Designing an antibody Fv against SdhE

How can one binder accommodate clustered arginines, nearby aspartates, an exposed tryptophan and a leucine-bearing loop? That is the chemical problem posed by this site on the FAD assembly factor SdhE from Burkholderiales.

Target sequence: MTPPAAPSALPPQGGAPSGPAEPDPRRLLGSTDLSRLKWRCRRGLLENDLFIERFFQRHEASLTNRHADGMAVLMDLADNDLLDLLLCRREPEGELHRPEVIEVLGMLRARPPASAPAAP

Starting Fv: VH: EVQLVESGGGLIQPGGSLRLSCAASGLTVSNYEMSWVRQAPGKGLEWVSVINTGGSTYYADSVKGRFTISRDNSKNTLYLQMNSLRAEDTAVYYCARGTKIEHSWGQGTLVTVSS VL: DIQMTQSPSSLSASVGDRVTITCQASQDVDDLLNWYQQKPGKAPKLLIYDASKLQTGVPSRFSGSGSGTDFTFTISSLQPEDIATYYCQQIYGNIWTFGQGTRLEIK

Computed backbone of the complex, before any changes:
């Protein structure tokens, strides 16, 4: 399934200090930010979208700002480049060799557990 | 070398029906979100409909209930069934494939609805 | 449906000029906004996706910015081949609407 119907999301706006807005990388995404991330990750190509859909199905309740940052880097790739990474035909190198990218790529690549016995 | 070729346009009276076809080569239609966009003569682009990769369909308010997007995977072809046609449906109809980054458009087929 | 309002409807400029076209959405569409170029008799061509990202093969004089409801498309130095009609399109959610277009002409 493509991303859910998008709510009208207001930009994040703290009532807190006017100083730097460096989000805590470990903070969980709120529902507005999660919805925005889902729409930003939509590719319109079945193979990529299946990986992305499973990723959100499994992880959305635990996604943090750091995860969103890593996803943003991957979602800027051309469709074939992204698919090659998802299918393990290439490993992240150069600008892609970042801890947050490696983490979400691992989460994207992970197969769901087998429906019968526990996975090894 | 993706090619999208629309056909089935023509002259039809108001209230009539017409089915447009979009034959694809160089891509498998069921792997992509596929859409119809129309352009009335001398006017701007108007999005008409989409079928997503999971098969769900969505329509512009101006055509909802009258038009149906579908695909036949065995023929690698996208369709737009147009019923209860009106003069304001007169346009060139394009089929389009678009992922986030890669886009392909057909050449368009003209539908003229005139009494 | 989300409505998209483009300004101006038409525009004349000289070669070398900076050209700016704006697009306003009736509700927040994040940065899920594309810009297209359409030359007479041809199908549209995608120039900018996700508000600011340049499509492969598109000259760097084209750019886009904005998020939420207000978006801007810029040609930094207009060339004769840029004569066209330009459209924005929002792709937030499942209903994708175009702006009405901006016809660009060379003086």
């Amino acid at each position: 399934m493509t991303p859910p119907a998008a709510p009208s999301a207001l930009p994040p706006q703290g009532g807190a200090p006017s100083g730097p807005a460096e989000p805590d990388p470990r903070r969980l995404l709120g529902s507005t930010d999660l919805s925005r991330l889902k729409w930003r990750c939509r590719r319109g190509l079945l193979e990529n979208d299946l990986f992305i859909e499973r990723f959100f199905q499994r992880h959305e309740a635990s996604l943090t700002n750091r995860h969103a940052d890593g996803m943003a880097v991957l979602m800027d790739l051309a469709d074939n480049d992204l698919l090659d990474l998802l299918l393990c035909r290439r490993e992240p190198e150069g600008e892609l060799h970042r801890p947050e990218v490696i983490e979400v790529l691992g989460m994207l690549r992970a197969r769901p557990p087998a429906s019968a016995p526990a996975a090894p | 070398e993706v090619q999208l070729v629309e056909s089935g346009g023509g002259l039809i009276q108001p209230g009539g029906s017409l089915r447009l076809s979009c034959a694809a080569s160089g891509l498998t239609v069921s792997n992509y979100e596929m859409s119809w966009v129309r352009q009335a003569p001398g006017k701007g682009l108007e999005w008409v409909s989409v079928i997503n990769t999971g098969g769900s369909t969505y329509y512009a308010d101006s055509v909802k209930g009258r038009f149906t997007i579908s695909r036949d995977n065995s023929k690698n072809t996208l369709y737009l069934q147009m019923n209860s046609l009106r003069a304001e449906d007169t346009a060139v109809y394009y089929c389009a494939r678009g992922t986030k980054i890669e886009h392909s458009w057909g050449q368009g087929t003209l539908v003229t609805v005139s009494s | 449906d989300i409505q998209m309002t483009q300004s101006p409807s038409s525009l004349s400029a000289s070669v070398g000029d900076r050209v700016t076209i704006t697009c306003q959405a009736s509700q927040d569409v994040d940065d899920l906004l594309n810009w297209y170029q359409q030359k007479p008799g041809k199908a549209p061509k995608l120039l900018i996706y996700d508000a600011s990202k340049l499509q492969t093969g598109v000259p760097s004089r084209f750019s886009g910015s904005g998020s939420g409801t207000d978006f801007t498309f810029t040609i930094s130095s207009l060339q004769p081949e840029d004569i066209a009609t330009y459209y924005c399109q929002q792709i937030y959610g499942n209903i994708w609407t175009f702006g009405q277009g901006t016809r660009l002409e060379i003086k």

HC and LC mark the binder's heavy and light chains, each numbered sequentially rather than by an antibody scheme. All structures and binding outcomes here are computed estimates, and none has been measured. Each candidate is made from the baseline, the best design so far, and compared with it.

1. Problem: LC Asp30 lies in CDR-L1; what does D30Y do? Solution: Predicted binding is about the same, so the baseline stays. Aspartate and tyrosine both rest against target Arg36, suggesting that this contact does not require a negative charge.

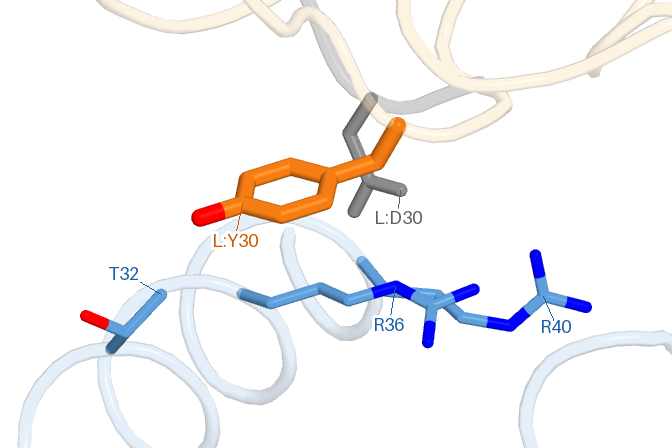
LC D30Y with target Thr32, Arg36 and Arg40, showing the old side chain in gray, the new in orange and the target's residues in blue. Dashes in these pictures mark polar contacts in a single prediction; only those that persist from model to model count as bonds in the text.

2. Problem: What happens when LC Y92F removes a hydroxyl from CDR-L3? Solution: The candidate is predicted to bind more weakly and is set aside. Tyrosine lies against target Trp39. Phenylalanine keeps the ring, but its complex cannot be modelled reliably, so a role for the hydroxyl is only an inference.

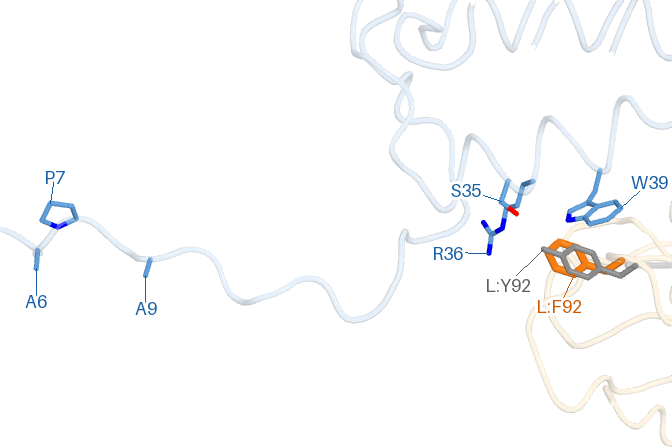
LC Y92F with target residues including Ser35, Arg36 and Trp39.

3. Problem: How does HC I101V, trimming one carbon in CDR-H3, fare? Solution: It is computed to be roughly neutral and is not kept. Isoleucine only grazes target Arg43, Asp76, Leu77 and Ala78. With valine, the pose shifts and the side chain settles against Ala78, apparently an even exchange.

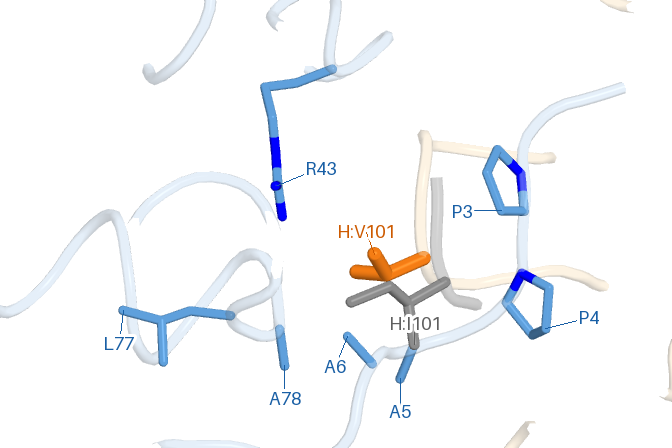
HC I101V with target Arg43, Leu77 and Ala78, the old binder overlaid on the new pose.

4. Problem: What if LC D30E lengthens the side chain and keeps its charge? Solution: Much weaker binding is predicted, and aspartate stays. It contacts target Arg36, whereas the glutamate candidate has no dependable pose. Since the larger tyrosine is tolerated, size alone cannot explain this result.

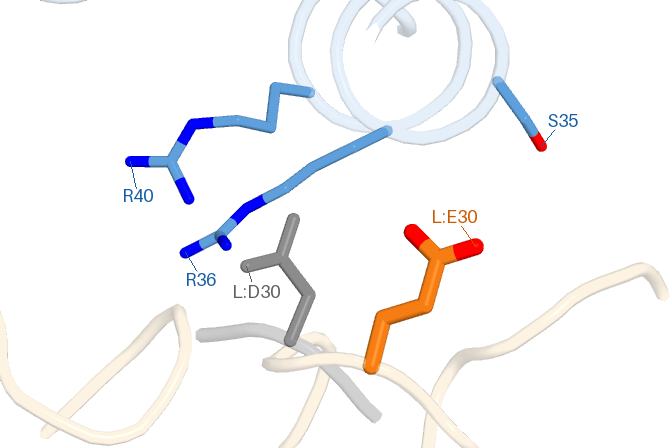
LC D30E with target Ser35, Arg36 and Arg40.

5. Problem: What follows when LC N94G removes a CDR-L3 side chain? Solution: The mutation is computed to be strongly unfavorable and is dropped. Asparagine sits against target Trp39. Glycine may give up that packing and loosen the loop, though the resulting structure is uncertain.

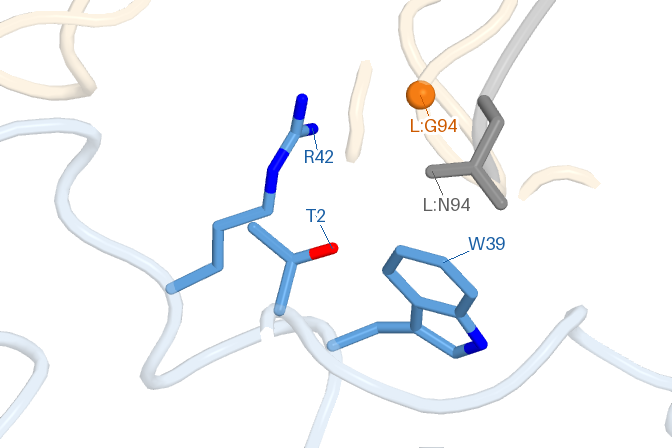
LC N94G overlaid on the earlier pose, with target Trp39 and Arg42.

6. Problem: LC D28N turns a CDR-L1 acid into an amide; with what effect? Solution: This candidate is predicted to bind more weakly, so the baseline holds. Aspartate forms a salt bridge with target Arg36, which neutral asparagine cannot reproduce. That is a plausible cause, although no trustworthy pose emerges.

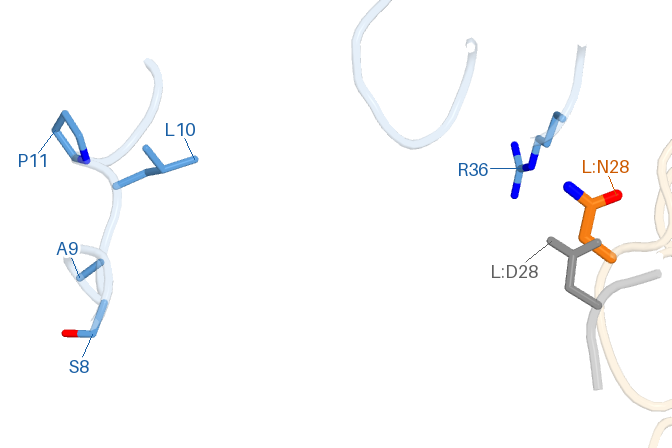
LC D28N with target residues including Leu10, Pro11 and Arg36.

7. Problem: What comes of HC E102H in CDR-H3? Solution: It is computed to be unfavorable, and glutamate remains. Glutamate sits near the like charge of target Asp79, so replacing it might seem helpful. The histidine candidate cannot be placed with confidence, and the contacts leave the loss unexplained.

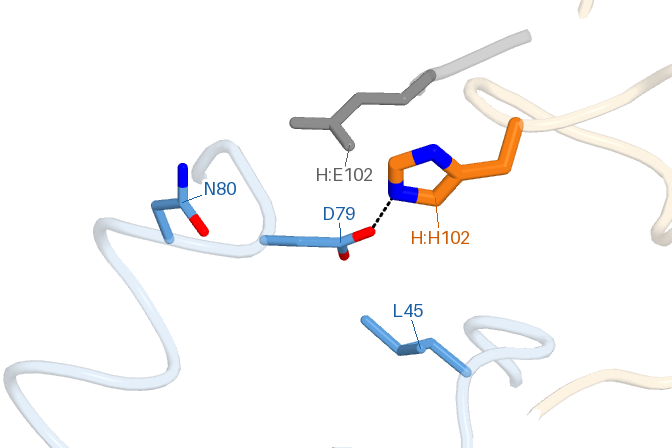
HC E102H with target Leu45, Asp79 and Asn80.

8. Problem: How does shortening a CDR-H1 acid through HC E33D play out? Solution: Predicted binding is essentially unchanged, and so is the baseline. Both acids form a salt bridge with target Arg42, and both meet target Gly44 through packing and a backbone hydrogen bond. LC Trp96 loses its packing against Arg42, with no evident net cost.

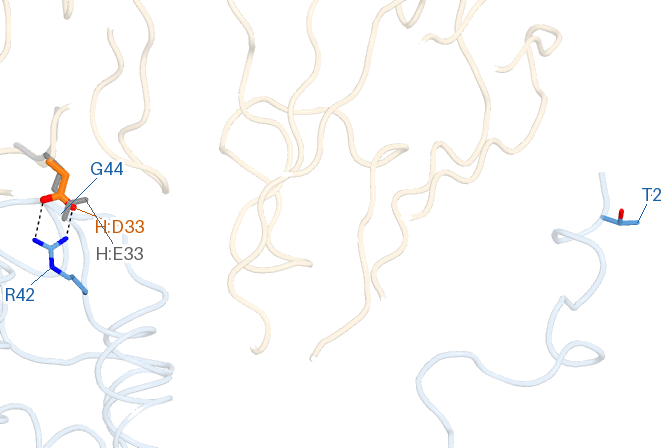
HC E33D with target Arg42 and Gly44.

9. Problem: What about HC Y32T, next door in CDR-H1? Solution: The candidate is predicted to bind far more weakly and is discarded. The tyrosine ring leans on target Leu45. Threonine is probably too short to cover that hydrophobic side chain, but its own placement is unresolved.

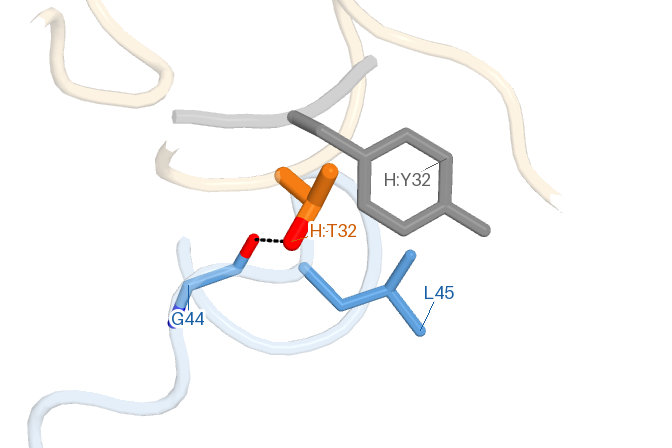
HC Y32T with target Gly44 and Leu45.

10. Problem: What does LC L32P do in CDR-L1? Solution: It is computed to be highly unfavorable, so leucine stays. Leucine touches both target Trp39 and Arg40. Proline has less reach and restricts the backbone, either of which could matter; no reliable model of the complex separates these explanations.

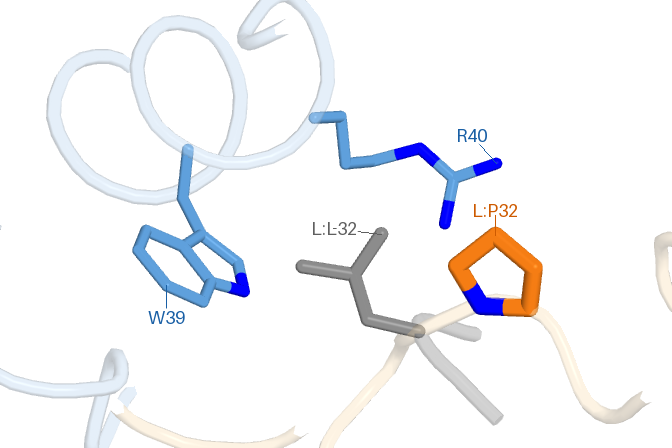
LC L32P with target Trp39 and Arg40.

11. Problem: What if LC D31F exchanges a CDR-L1 acid for an aromatic ring? Solution: The candidate is predicted to bind far more tightly and becomes the baseline. A salt bridge with target Arg40 gives way to packing against the same residue, and HC Glu102 gains packing against target Asp79. Arginine's flat guanidinium and aliphatic stem can both accommodate a ring, which may be worth more here than an ion pair competing with water.

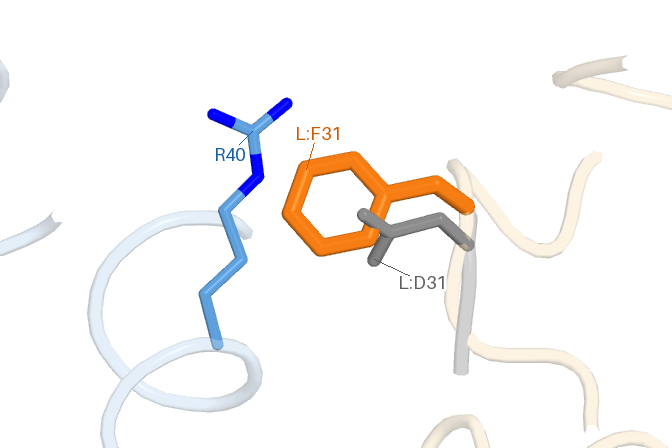
LC D31F with target Arg40.

12. Problem: With LC Phe31 in place, how does LC N94D fare? Solution: Predicted binding is much weaker, and the mutation is rejected. Asparagine contacts target Trp39, while the aspartate candidate's arrangement is uncertain. Together with the glycine result, this suggests that the position prefers a side chain that packs without carrying a charge.

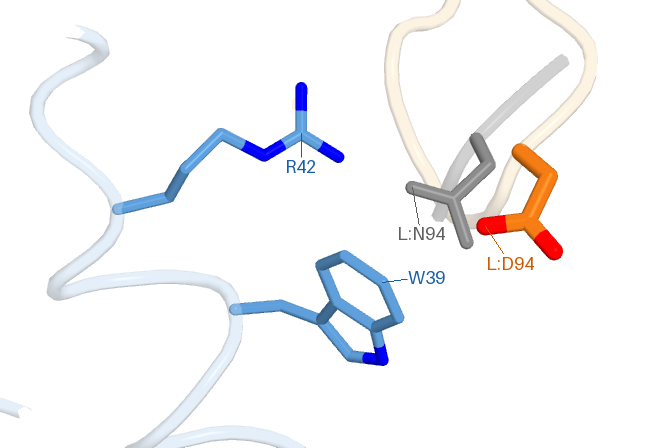
LC N94D overlaid on the earlier pose, with target Trp39 and Arg42.

13. Problem: What happens when LC G93N adds a side chain to CDR-L3? Solution: The change is computed to be strongly unfavorable and is not adopted. In the baseline, the glycine backbone hydrogen-bonds to target Arg42. A side chain may crowd or reshape this turn, though without a credible pose that remains conjecture.

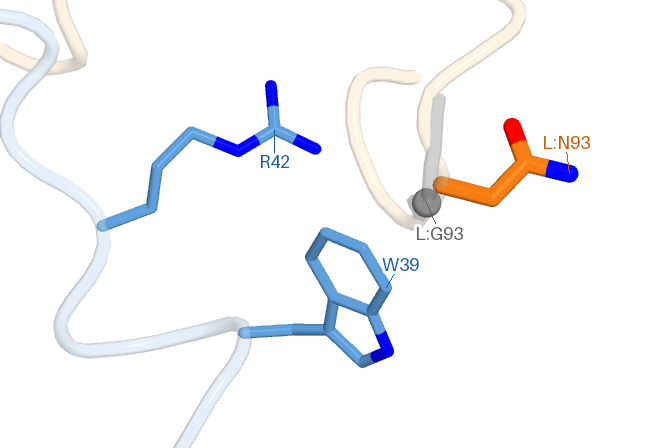
LC G93N overlaid on the earlier pose, with target Trp39 and Arg42.

14. Problem: HC T53Y puts a large ring in CDR-H2; what results? Solution: This candidate is predicted to bind far more weakly, so threonine stays. Tyrosine retains the contacts with target Gly44, Leu45 and Leu46 and adds packing and a hydrogen bond to target Asp49. HC Lys100 also gains a backbone hydrogen bond with target Arg43. However, HC Ile101, LC Gly93 and LC Asn94 lose their respective contacts with target Ala78, Arg42 and Trp39. The local gain seems to cost fit elsewhere.

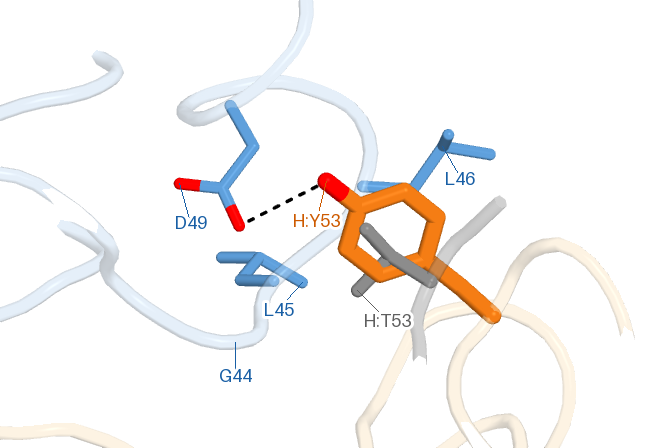
HC T53Y with target Gly44, Leu45, Leu46 and Asp49.

15. Problem: What does LC Y92L, from aromatic to aliphatic, bring? Solution: It is computed to be unfavorable and is left behind. Leucine, like tyrosine, lies against target Trp39. Since phenylalanine also falls short, the ring and hydroxyl together may suit this spot better than hydrophobic bulk alone.

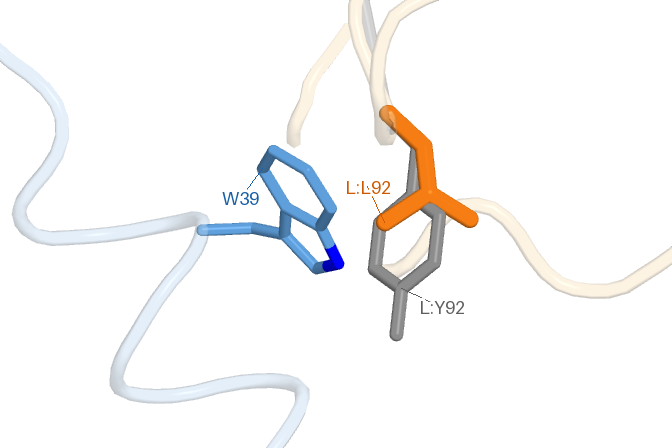
LC Y92L with target Trp39, the old binder overlaid on the new pose.

16. Problem: What follows when HC I101K adds a positive charge to CDR-H3? Solution: The candidate is predicted to bind more tightly and becomes the baseline. Isoleucine's packing against target Asp76 and Ala78 is replaced by a hydrogen bond to the Asp76 backbone. Framework residue LC Tyr49 gains a hydrogen bond to Asp76 too, while HC Glu33 loses its salt bridge with target Arg42. A long, positive donor plausibly suits this acidic patch better than isoleucine or valine.

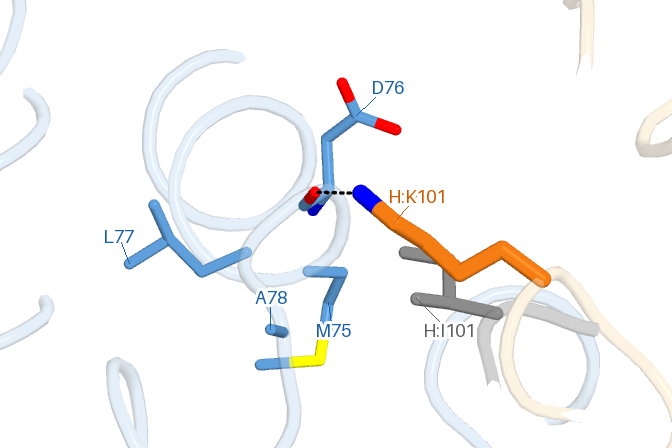
HC I101K with target Met75, Asp76, Leu77 and Ala78.

The best design overall carries LC D31F and HC I101K. It is predicted to bind far more tightly than the starting Fv, with moderate confidence in the modelled interface.

Final Fv: VH: EVQLVESGGGLIQPGGSLRLSCAASGLTVSNYEMSWVRQAPGKGLEWVSVINTGGSTYYADSVKGRFTISRDNSKNTLYLQMNSLRAEDTAVYYCARGTKKEHSWGQGTLVTVSS VL: DIQMTQSPSSLSASVGDRVTITCQASQDVDFLLNWYQQKPGKAPKLLIYDASKLQTGVPSRFSGSGSGTDFTFTISSLQPEDIATYYCQQIYGNIWTFGQGTRLEIK

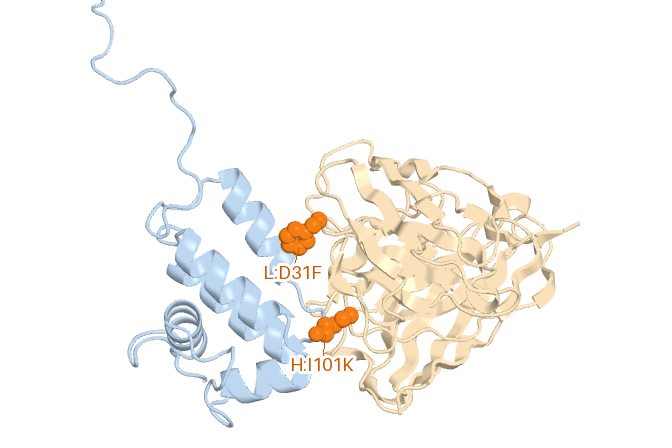
The final complex, with the target in pale blue, the binder in pale orange and the side chains changed by LC D31F and HC I101K as orange spheres.

What, then, does this target want? Along its basic helix, the predictions favor a mixture of charge and packing: acidic LC Asp28 for target Arg36, aromatic LC Phe31 for target Arg40, and LC Leu32, Tyr92 and Asn94 around target Trp39. At the following loop, they favor LC Gly93 beside target Arg42, aromatic HC Tyr32 on target Leu45, and compact HC Thr53. Near target Asp76, they favor a positive hydrogen-bond donor, HC Lys101.

The predictions tolerate either acid at HC position 33 and tyrosine at LC position 30, but disfavor glutamate at the latter and histidine in place of HC Glu102. They also argue against proline at LC position 32, disturbing the tip of CDR-L3, and adding bulk that gains local contacts at the expense of the wider interface.